# Mutating a minibinder against an Aquiflexum DUF3885 domain-containing protein

Target, the DUF3885 domain-containing protein from Aquiflexum: MQLSAIGTQKEYRKKNGYHNTQQNNKDWGISRKSFLPKIVEISIDQSNFQSIYTTREIQNYYFSDRFESEIKEVASLNDNWDEEGALKPDSENLKHAVLFIIFYGNSLLKNLGKFLPYPEVNPCRDGSIDLVWRDNSSFLIINFRDQSGQVANFYFDQYDPILGRQGGFVPSELDHDILNYLKKFV

Starting binder: KRKWRYSRFFYFLRFMQFFRQNRRDGDDDDAERLFDEFLKNNPDFPKSEVEDFREAFRRYFRRYRRR

Modelled complex:
Amino acid sequence: MQLSAIGTQKEYRKKNGYHNTQQNNKDWGISRKSFLPKIVEISIDQSNFQSIYTTREIQNYYFSDRFESEIKEVASLNDNWDEEGALKPDSENLKHAVLFIIFYGNSLLKNLGKFLPYPEVNPCRDGSIDLVWRDNSSFLIINFRDQSGQVANFYFDQYDPILGRQGGFVPSELDHDILNYLKKFV
Amino acid sequence: KRKWRYSRFFYFLRFMQFFRQNRRDGDDDDAERLFDEFLKNNPDFPKSEVEDFREAFRRYFRRYRRR
Repeated sequence: MQLSAIGTQKEYRKKNGYHNTQQNNKDWGISRKSFLPKIVEISIDQSNFQSIYTTREIQNYYFSDRFESEIKEVASLNDNWDEEGALKPDSENLKHAVLFIIFYGNSLLKNLGKFLPYPEVNPCRDGSIDLVWRDNSSFLIINFRDQSGQVANFYFDQYDPILGRQGGFVPSELDHDILNYLKKFV
Repeated sequence: KRKWRYSRFFYFLRFMQFFRQNRRDGDDDDAERLFDEFLKNNPDFPKSEVEDFREAFRRYFRRYRRR
């Protein structure tokens, strides 16, 4: 069943030219379908990757039914989802987390020709969202609790807490440190 | 039910700060001991999260010990 995104039913933001000419598509995040597939078709510079990957492989990586289903499941949780009084996930926090994945994933694909692996997406008791990347060498958590999307918080280390880094950043802008941490997983 | 659980972010940060301040060189079991001490100092820590956190920290610190 195609969920035709009238991808404009939302967006009460934004200051940043959501409707500028760079966006010949609908607004991001208006519907399940407008979050992911349209962004990939429009935003990813595929010129360097089509000698390695088909267009379908690129689309399947970023817009798999499984990833969309996982986001929808988080979005469908109600208050008390942990049976101990947790708040339901805040829809703006989830939106900002998803947009972060797409934004940085596009940057890594464009700049390195590498796909960013999907993170774990975890609802939090306070309605915030955690994204977690981890492998044998590196560990990164990013938390989205600012409904305005102006700040997210991170913790990164390479399994040495003494050398761990943490702080706040603006998730809608490329942050050099955050990009470097994500590069550890590609 | 899915395996999705609560946010661990701020408790994780608080424990990592506690660990950095209280670790001792040469103590291979620091993480388990320090987590037990951390729980004593944080009685508001969700009881339902204790075992999931303990398992998550065991997994994390296994990689730390390999260094």

Every structure and every effect on binding described here comes from computation, not experiment.

## Phe9→Thr and Arg59→Lys

Problem: In which direction do the binder mutations Phe9→Thr and Arg59→Lys push predicted binding?

Solution: Sharply downward, so the starting binder remains the working design. Phe9, on helix 1, rests against the target's Ile141, Asn143, Asn153 and Phe154, while Arg59, on helix 3, has no steady partner. The mutant cannot be placed reliably on the target. Threonine is probably too small to replace the ring, though neither mutation is tested alone.

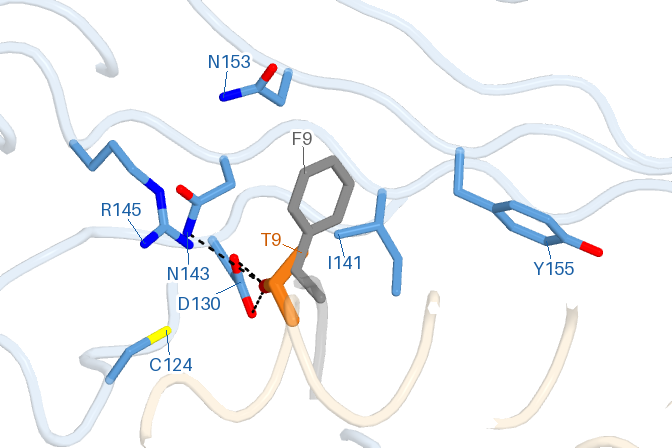
Phe9→Thr near Ile141, Asn143 and Asn153, with the old side chain gray, the new one orange and target residues blue. These views use one predicted model apiece and draw its polar contacts as dashes; some don't hold up in repeat predictions, and the text doesn't count them.

## Phe19→Met and Pro46→Asn

Problem: Would you expect Phe19→Met with Pro46→Asn to destabilise the complex?

Solution: Yes, the complex is predicted to be less stable, and both are dropped. Phe19, on helix 1, touches the target's Pro161; Pro46 sits in a loop without lasting target contact. No dependable binding mode emerges. Aromatic rings stack well on proline, which flexible methionine may not reproduce, but losing Pro46 could also loosen the binder.

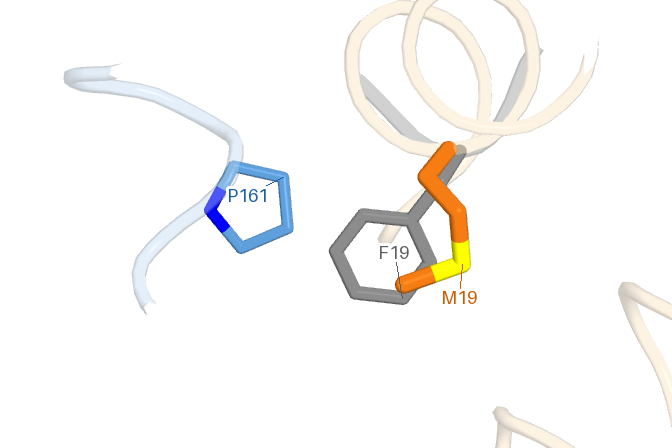
Phe19→Met beside the target's Pro161.

## Arg63→Lys and Arg67→Leu

Problem: Summarise the predicted binding consequence of Arg63→Lys with Arg67→Leu.

Solution: Essentially unaltered binding, and the working design stays. On helix 3, Lys63 keeps arginine's contact with the target's Tyr159 and adds Asn136 as the binder shifts. At the chain's end, Leu67 trades a hydrogen bond to the target's Gln158 backbone for contact with Tyr159. The gains and losses may simply cancel.

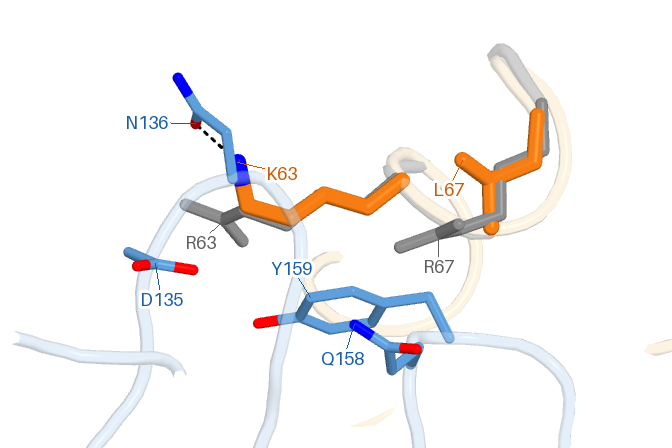
Arg63→Lys and Arg67→Leu near the target's Asn136, Gln158 and Tyr159, with the old binder laid onto the new pose.

## Phe19→Leu and Tyr60→Gln

Problem: True or false: Phe19→Leu with Tyr60→Gln would favor binding.

Solution: False; the pair is predicted to disfavor it strongly and is discarded. Tyr60, on helix 3, hydrogen-bonds to the target's Asp157 and lies against Tyr159 and Pro161, the proline that Phe19 also touches. The mutant's placement is uncertain. Glutamine can hydrogen-bond but lacks a broad flat face, and removing both rings plausibly leaves this patch poorly covered.

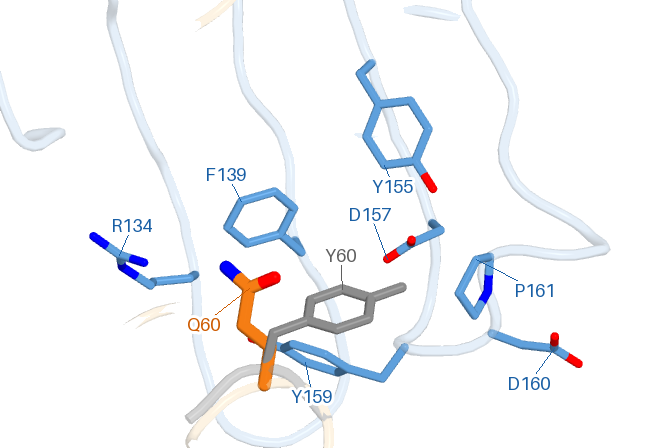
Tyr60→Gln near the target's Asp157, Tyr159 and Pro161, with the mutant laid onto the earlier pose.

## Tyr6→Leu and Phe10→Asp

Problem: Which way do Tyr6→Leu and Phe10→Asp move predicted binding?

Solution: Upward, and both enter the working design. On helix 1, Phe10 leans on the target's Arg145, whereas Asp10 forms a salt bridge with it. That pairing may outweigh repulsion from the target's nearby Asp126. In the opening loop, Leu6 gives up tyrosine's contact with the target's Arg125, and the binder's Trp4 reaches Asp126 as the pose adjusts. The credit belongs to the pair.

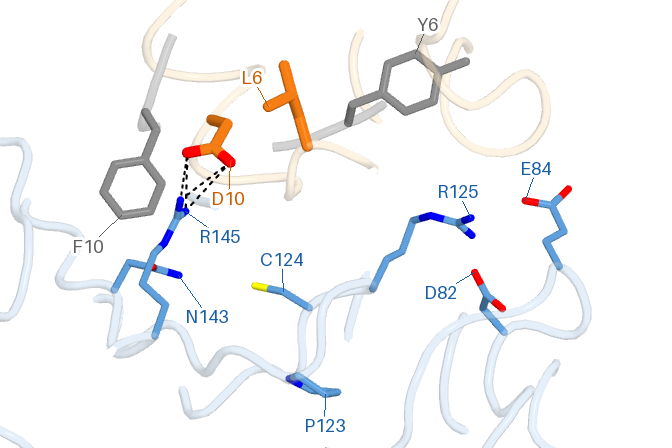
Phe10→Asp and Tyr6→Leu near the target's Arg145 and Arg125.

## Phe12→Ala, Glu55→Trp and Tyr64→Asn

Problem: Are Phe12→Ala, Glu55→Trp and Tyr64→Asn likely to destabilise the complex?

Solution: Yes, the predicted loss is large, and none is kept. Phe12, on helix 1, sits among the target's hydrophobic Leu3, Phe139, Ile141 and Tyr155. On helix 3, Tyr64 covers the target's Tyr159, Asp160 and Pro161, while Glu55 has no regular contact. The mutant yields no trustworthy pose. Shrinking two interface rings probably removes much nonpolar contact.

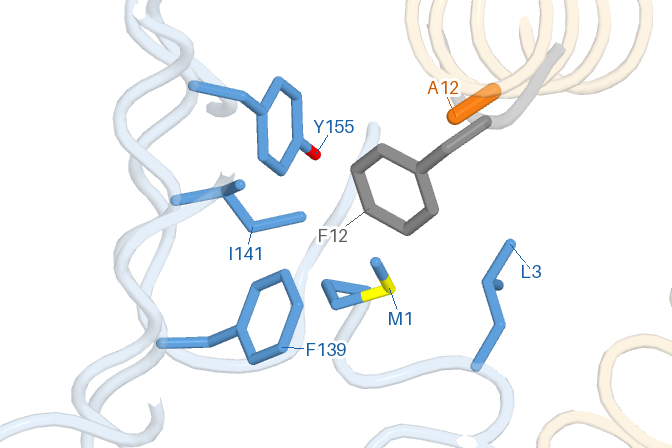
Phe12→Ala near the target's Leu3, Phe139, Ile141 and Tyr155, with the mutant laid onto the earlier pose.

## Arg8→His and Gln21→Glu

Problem: What do Arg8→His and Gln21→Glu, both on helix 1, mean for predicted binding?

Solution: Enhanced binding, so both carry forward. Arg8 hydrogen-bonds to the target's Ser4 and touches Thr8; His8 only grazes Cys124, Arg125 and Asp130. Position 21 engages the target in neither form. The binder resettles, losing Trp4's contact with the target's Asp126 but gaining backbone hydrogen bonds from Lys47 and Ser48 to the target's Glu84. The benefit may come from this new seating.

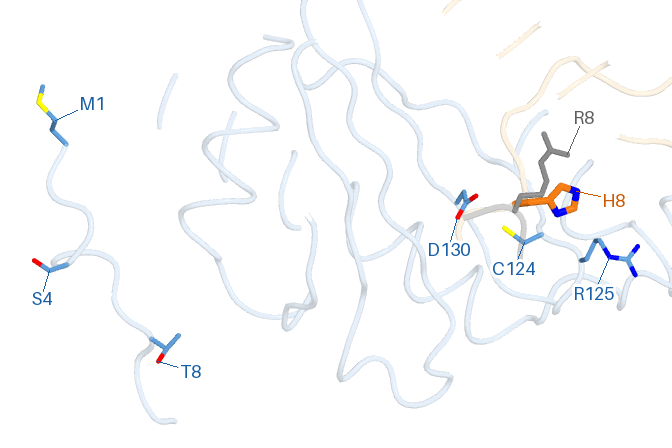
Arg8→His near the target's Ser4, Thr8, Cys124, Arg125 and Asp130.

## Lys1→Met, Asn22→Ala and Asp25→Glu

Problem: True or false: Lys1→Met, Asn22→Ala and Asp25→Glu together would favor binding.

Solution: True, by prediction, and all three join the working design. None holds a target contact before or after, so direct contacts do not explain the gain. Alanine and glutamate suit helices better than asparagine and aspartate, and may steady helix 1. In the shifted pose, the binder's Met16 meets the target's Tyr155 and Arg24 meets Ile162, while Tyr60 leaves Phe139 and Pro161, and Phe61 leaves Pro161.

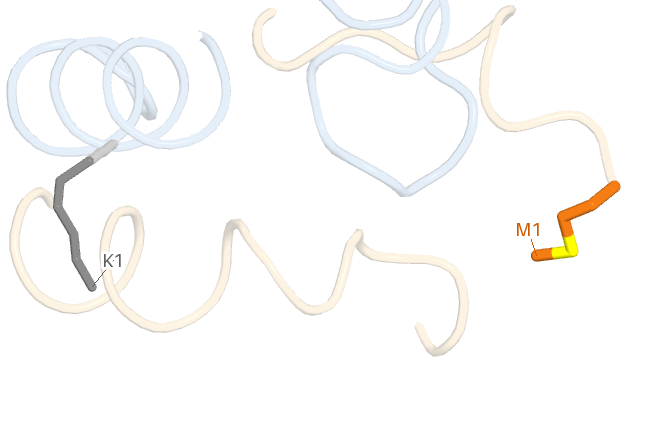
Lys1→Met, with the old binder laid onto the new pose and no target residue close enough to draw.

## His8→Leu, Phe18→Leu and Asp29→Leu

Problem: In which direction do His8→Leu, Phe18→Leu and Asp29→Leu push predicted binding?

Solution: Steeply downward, and all are rejected. Leu8 touches the target's Ile6 instead of brushing Cys124 and Arg125. Positions 18, on helix 1, and 29, in a loop, remain unengaged. The binder's Arg67 loses a salt bridge to the target's Asp160, although Tyr60 gains Pro161 and Tyr64 gains Asp160. These modest changes do not explain so large a drop.

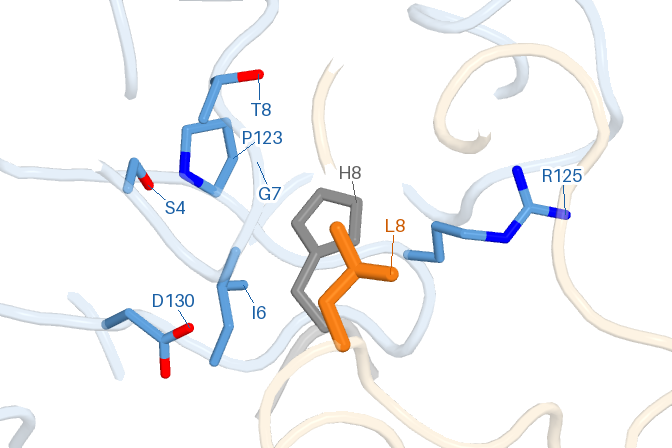
His8→Leu near the target's Ile6 and Arg125.

## His8→Leu and Tyr60→Arg

Problem: Would you expect His8→Leu with Tyr60→Arg to destabilise the complex?

Solution: Yes, predicted stability falls, and neither is adopted. Leu8 reaches the target's Ile141 and makes a backbone hydrogen bond to Asp130. Arg60 retains the target's Tyr159 but exchanges the Asp157 hydrogen bond for one to the Gln158 backbone and a salt bridge with Asp160. The binder shifts and gains some contacts, but its Phe12 loses Leu3 and its Arg20 loses Pro161. The new bonds apparently fail to repay those losses.

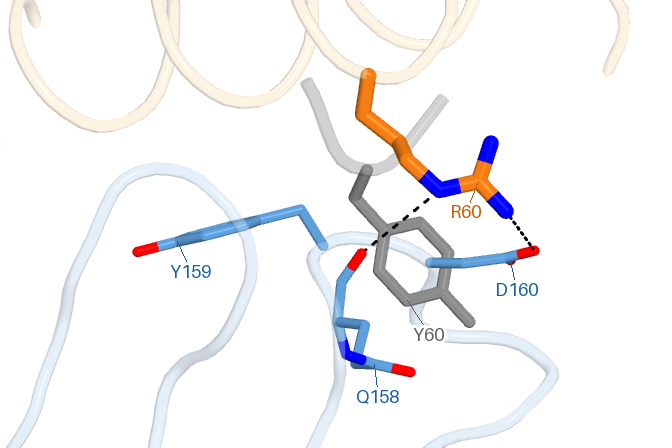
Tyr60→Arg near the target's Gln158, Tyr159 and Asp160, with the old binder laid onto the new pose.

## Phe9→Tyr, Arg14→Asn and Asn41→Glu

Problem: Summarise the predicted effect of Phe9→Tyr, Arg14→Asn and Asn41→Glu.

Solution: Reduced binding, leaving the working design unchanged. Tyr9 keeps phenylalanine's contacts and hydrogen-bonds to the target's Phe154 backbone, while its own backbone bonds to Asp130. Positions 14, on helix 1, and 41, on helix 2, have no steady partners. The binder's Tyr60 and Tyr64 gain contacts, but Phe12 loses the target's Leu3 and Ile141, and Met16 loses Tyr155. Accommodating the hydroxyl may disturb the neighbouring hydrophobic fit.

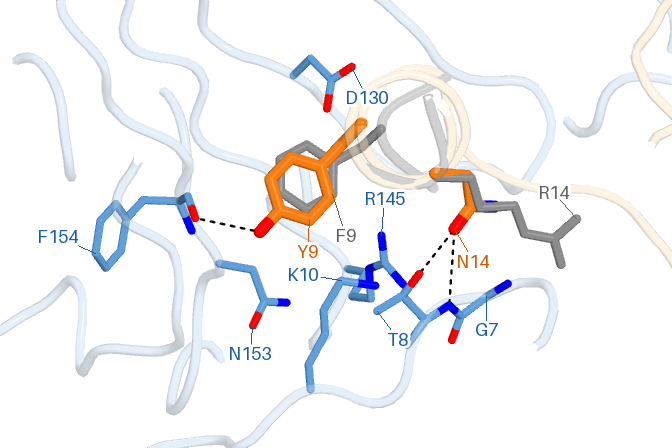
Phe9→Tyr and Arg14→Asn near the target's Asp130, Asn153 and Phe154.

## Phe9→Tyr, Phe12→Tyr and Lys47→Tyr

Problem: True or false: Phe9→Tyr, Phe12→Tyr and Lys47→Tyr would favor binding.

Solution: False; predicted binding falls heavily, and the mutant is set aside. Tyr9 preserves the old contacts without adding hydrogen bonds. Tyr12 keeps the target's Phe139 and Ile141 but loses Met1, Leu3 and Tyr155, suggesting that a hydroxyl suits this nonpolar patch poorly. On helix 3, Tyr47 lacks lysine's backbone hydrogen bond to the target's Glu84, which may add to the cost.

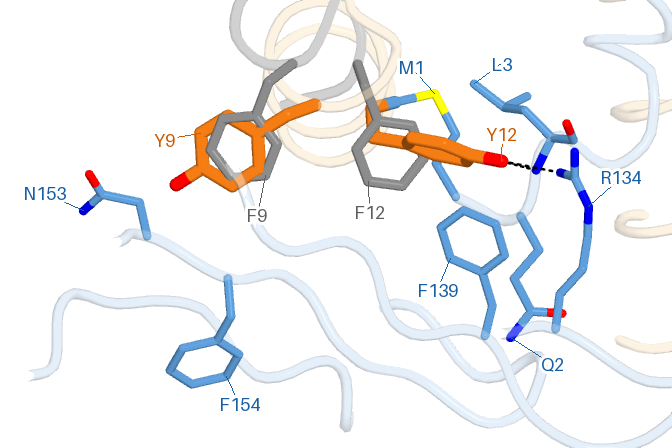
Phe9→Tyr and Phe12→Tyr near the target's Met1, Leu3, Phe139 and Phe154.

## Lys3→Gln, Arg20→Ile and Ala56→Arg

Problem: Which way do Lys3→Gln, Arg20→Ile and Ala56→Arg move predicted binding?

Solution: Downward, so none carries forward. On helix 1, Ile20 still touches the target's Pro161 and Ile162, but its side chain cannot supply arginine's hydrogen bonds to the Pro161 backbone and Gln166, a plausible cause. On helix 3, Arg56 meets the target's Gln2 where alanine met Met1. Position 3, in the opening loop, stays unengaged.

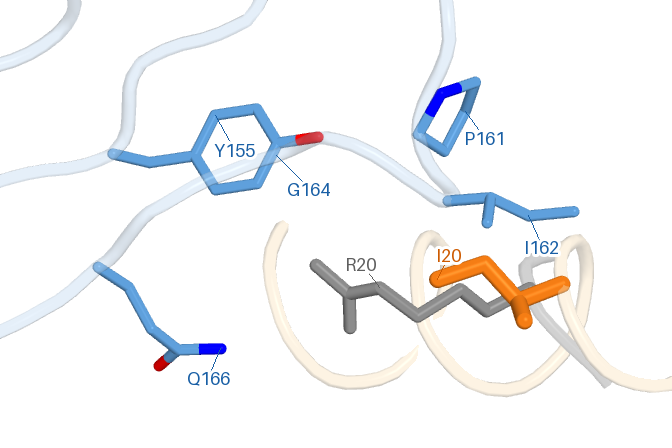
Arg20→Ile near the target's Pro161, Ile162 and Gln166.

## Phe9→Tyr and Arg14→Asn

Problem: Are Phe9→Tyr and Arg14→Asn, without Asn41→Glu, likely to destabilise the complex?

Solution: Yes, the predicted complex is weaker, and the working design stands. Tyr9 again bonds to the target's Asp130 and Phe154, and Asn14 finds no partner. The binder's Tyr60 gains contacts, but Phe12 loses the target's Leu3, Arg24 loses Ile162, and Arg67 loses its Asp160 salt bridge. The earlier decline therefore does not require Asn41→Glu.

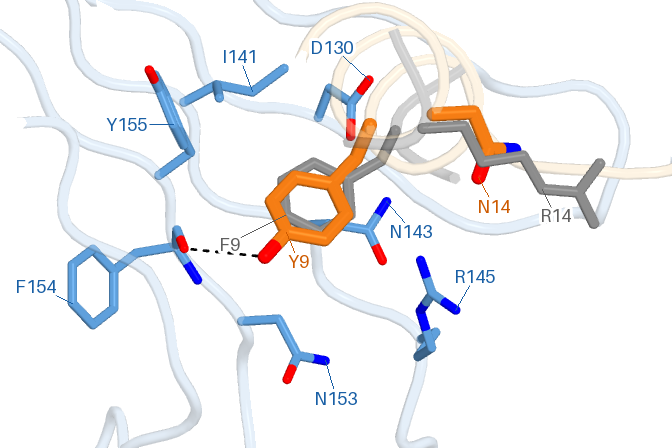
Phe9→Tyr and Arg14→Asn near the target's Asp130, Ile141 and Phe154.

## His8→Leu and Phe9→Tyr

Problem: What do His8→Leu and Phe9→Tyr mean for predicted binding?

Solution: Reduced binding, and both are dropped. The pose shifts, and Leu8 loses histidine's faint contacts. Tyr9 stays against the target's Ile141, Asn143 and Asn153 and hydrogen-bonds to the Phe154 backbone. Burying a hydroxyl may cost more than that bond returns. Every mutant with Leu8 or Tyr9 so far fares worse, though neither appears alone.

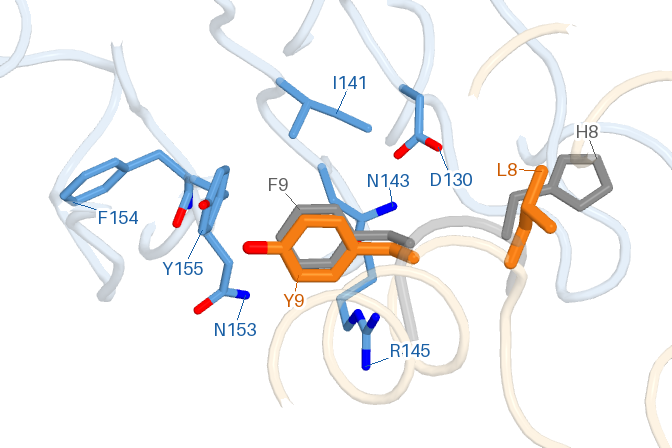
Phe9→Tyr and His8→Leu near the target's Ile141, Asn143, Asn153 and Phe154.

## Phe12→Lys, Asp52→Glu and Ala56→Lys

Problem: True or false: Phe12→Lys, Asp52→Glu and Ala56→Lys would favor binding.

Solution: False; predicted binding drops greatly, and none is retained. Phe12 nestles among the target's Met1, Leu3, Phe139, Ile141 and Tyr155, and Ala56 also touches Met1. Asp52, on helix 3, lies near the target's like-charged Glu11, and glutamate keeps that charge. No reliable pose is found, probably because lysines bring charge into a hydrophobic patch.

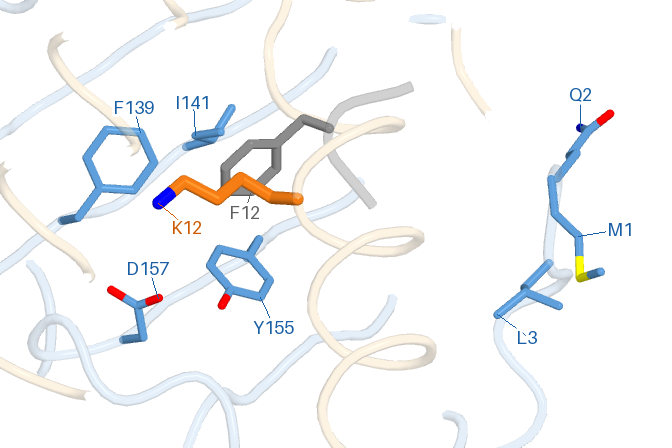
Phe12→Lys near the target's Met1, Leu3, Phe139, Ile141 and Tyr155.

## The final design

The best design carries Lys1→Met, Tyr6→Leu, Arg8→His, Phe10→Asp, Gln21→Glu, Asn22→Ala and Asp25→Glu. It is predicted to bind far better than the start, with a confidently modelled interface.

Final binder: MRKWRLSHFDYFLRFMQFFREARREGDDDDAERLFDEFLKNNPDFPKSEVEDFREAFRRYFRRYRRR

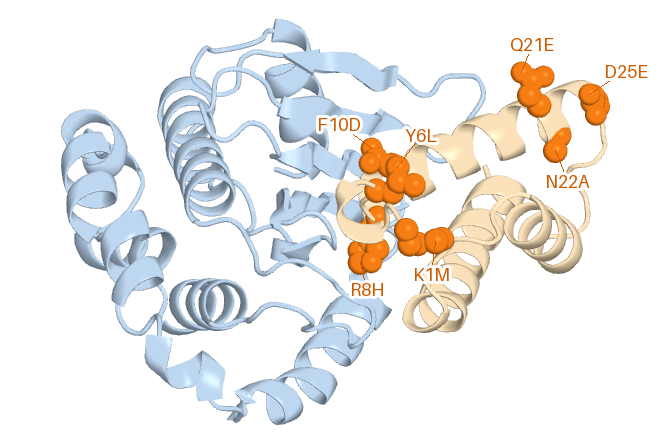
The final complex, with the target pale blue, the binder pale orange and side chains that differ from the start as orange spheres.

## What this target wants

The predictions, all drawn from combined mutations, favor two aromatic clusters on the binder. In one, Phe9 covers the target's Ile141, Asn143, Asn153 and Phe154, while Phe12 fills the hydrophobic patch around Leu3, Phe139 and Tyr155. In the other, Phe19, Tyr60 and Tyr64 meet the target's Asp157-to-Pro161 stretch.

Around these, they favor binder side chains with matching polar partners: acidic Asp10 for the target's Arg145, and Arg20 to donate hydrogen bonds to the Pro161 backbone and Gln166. The backbone of binder positions 47 and 48 should stay within reach of the target's Glu84. Helix-friendly residues at 22 and 25 may help indirectly, while 63 and 67 appear tolerant.

The predictions argue against smaller, charged or hydroxyl-bearing replacements for Phe9 and Phe12, against removing the rings at 19, 60 and 64, and against leucine at 8 or long basic side chains at 56. Above all, they discourage buying a new hydrogen bond at the expense of the existing hydrophobic fit.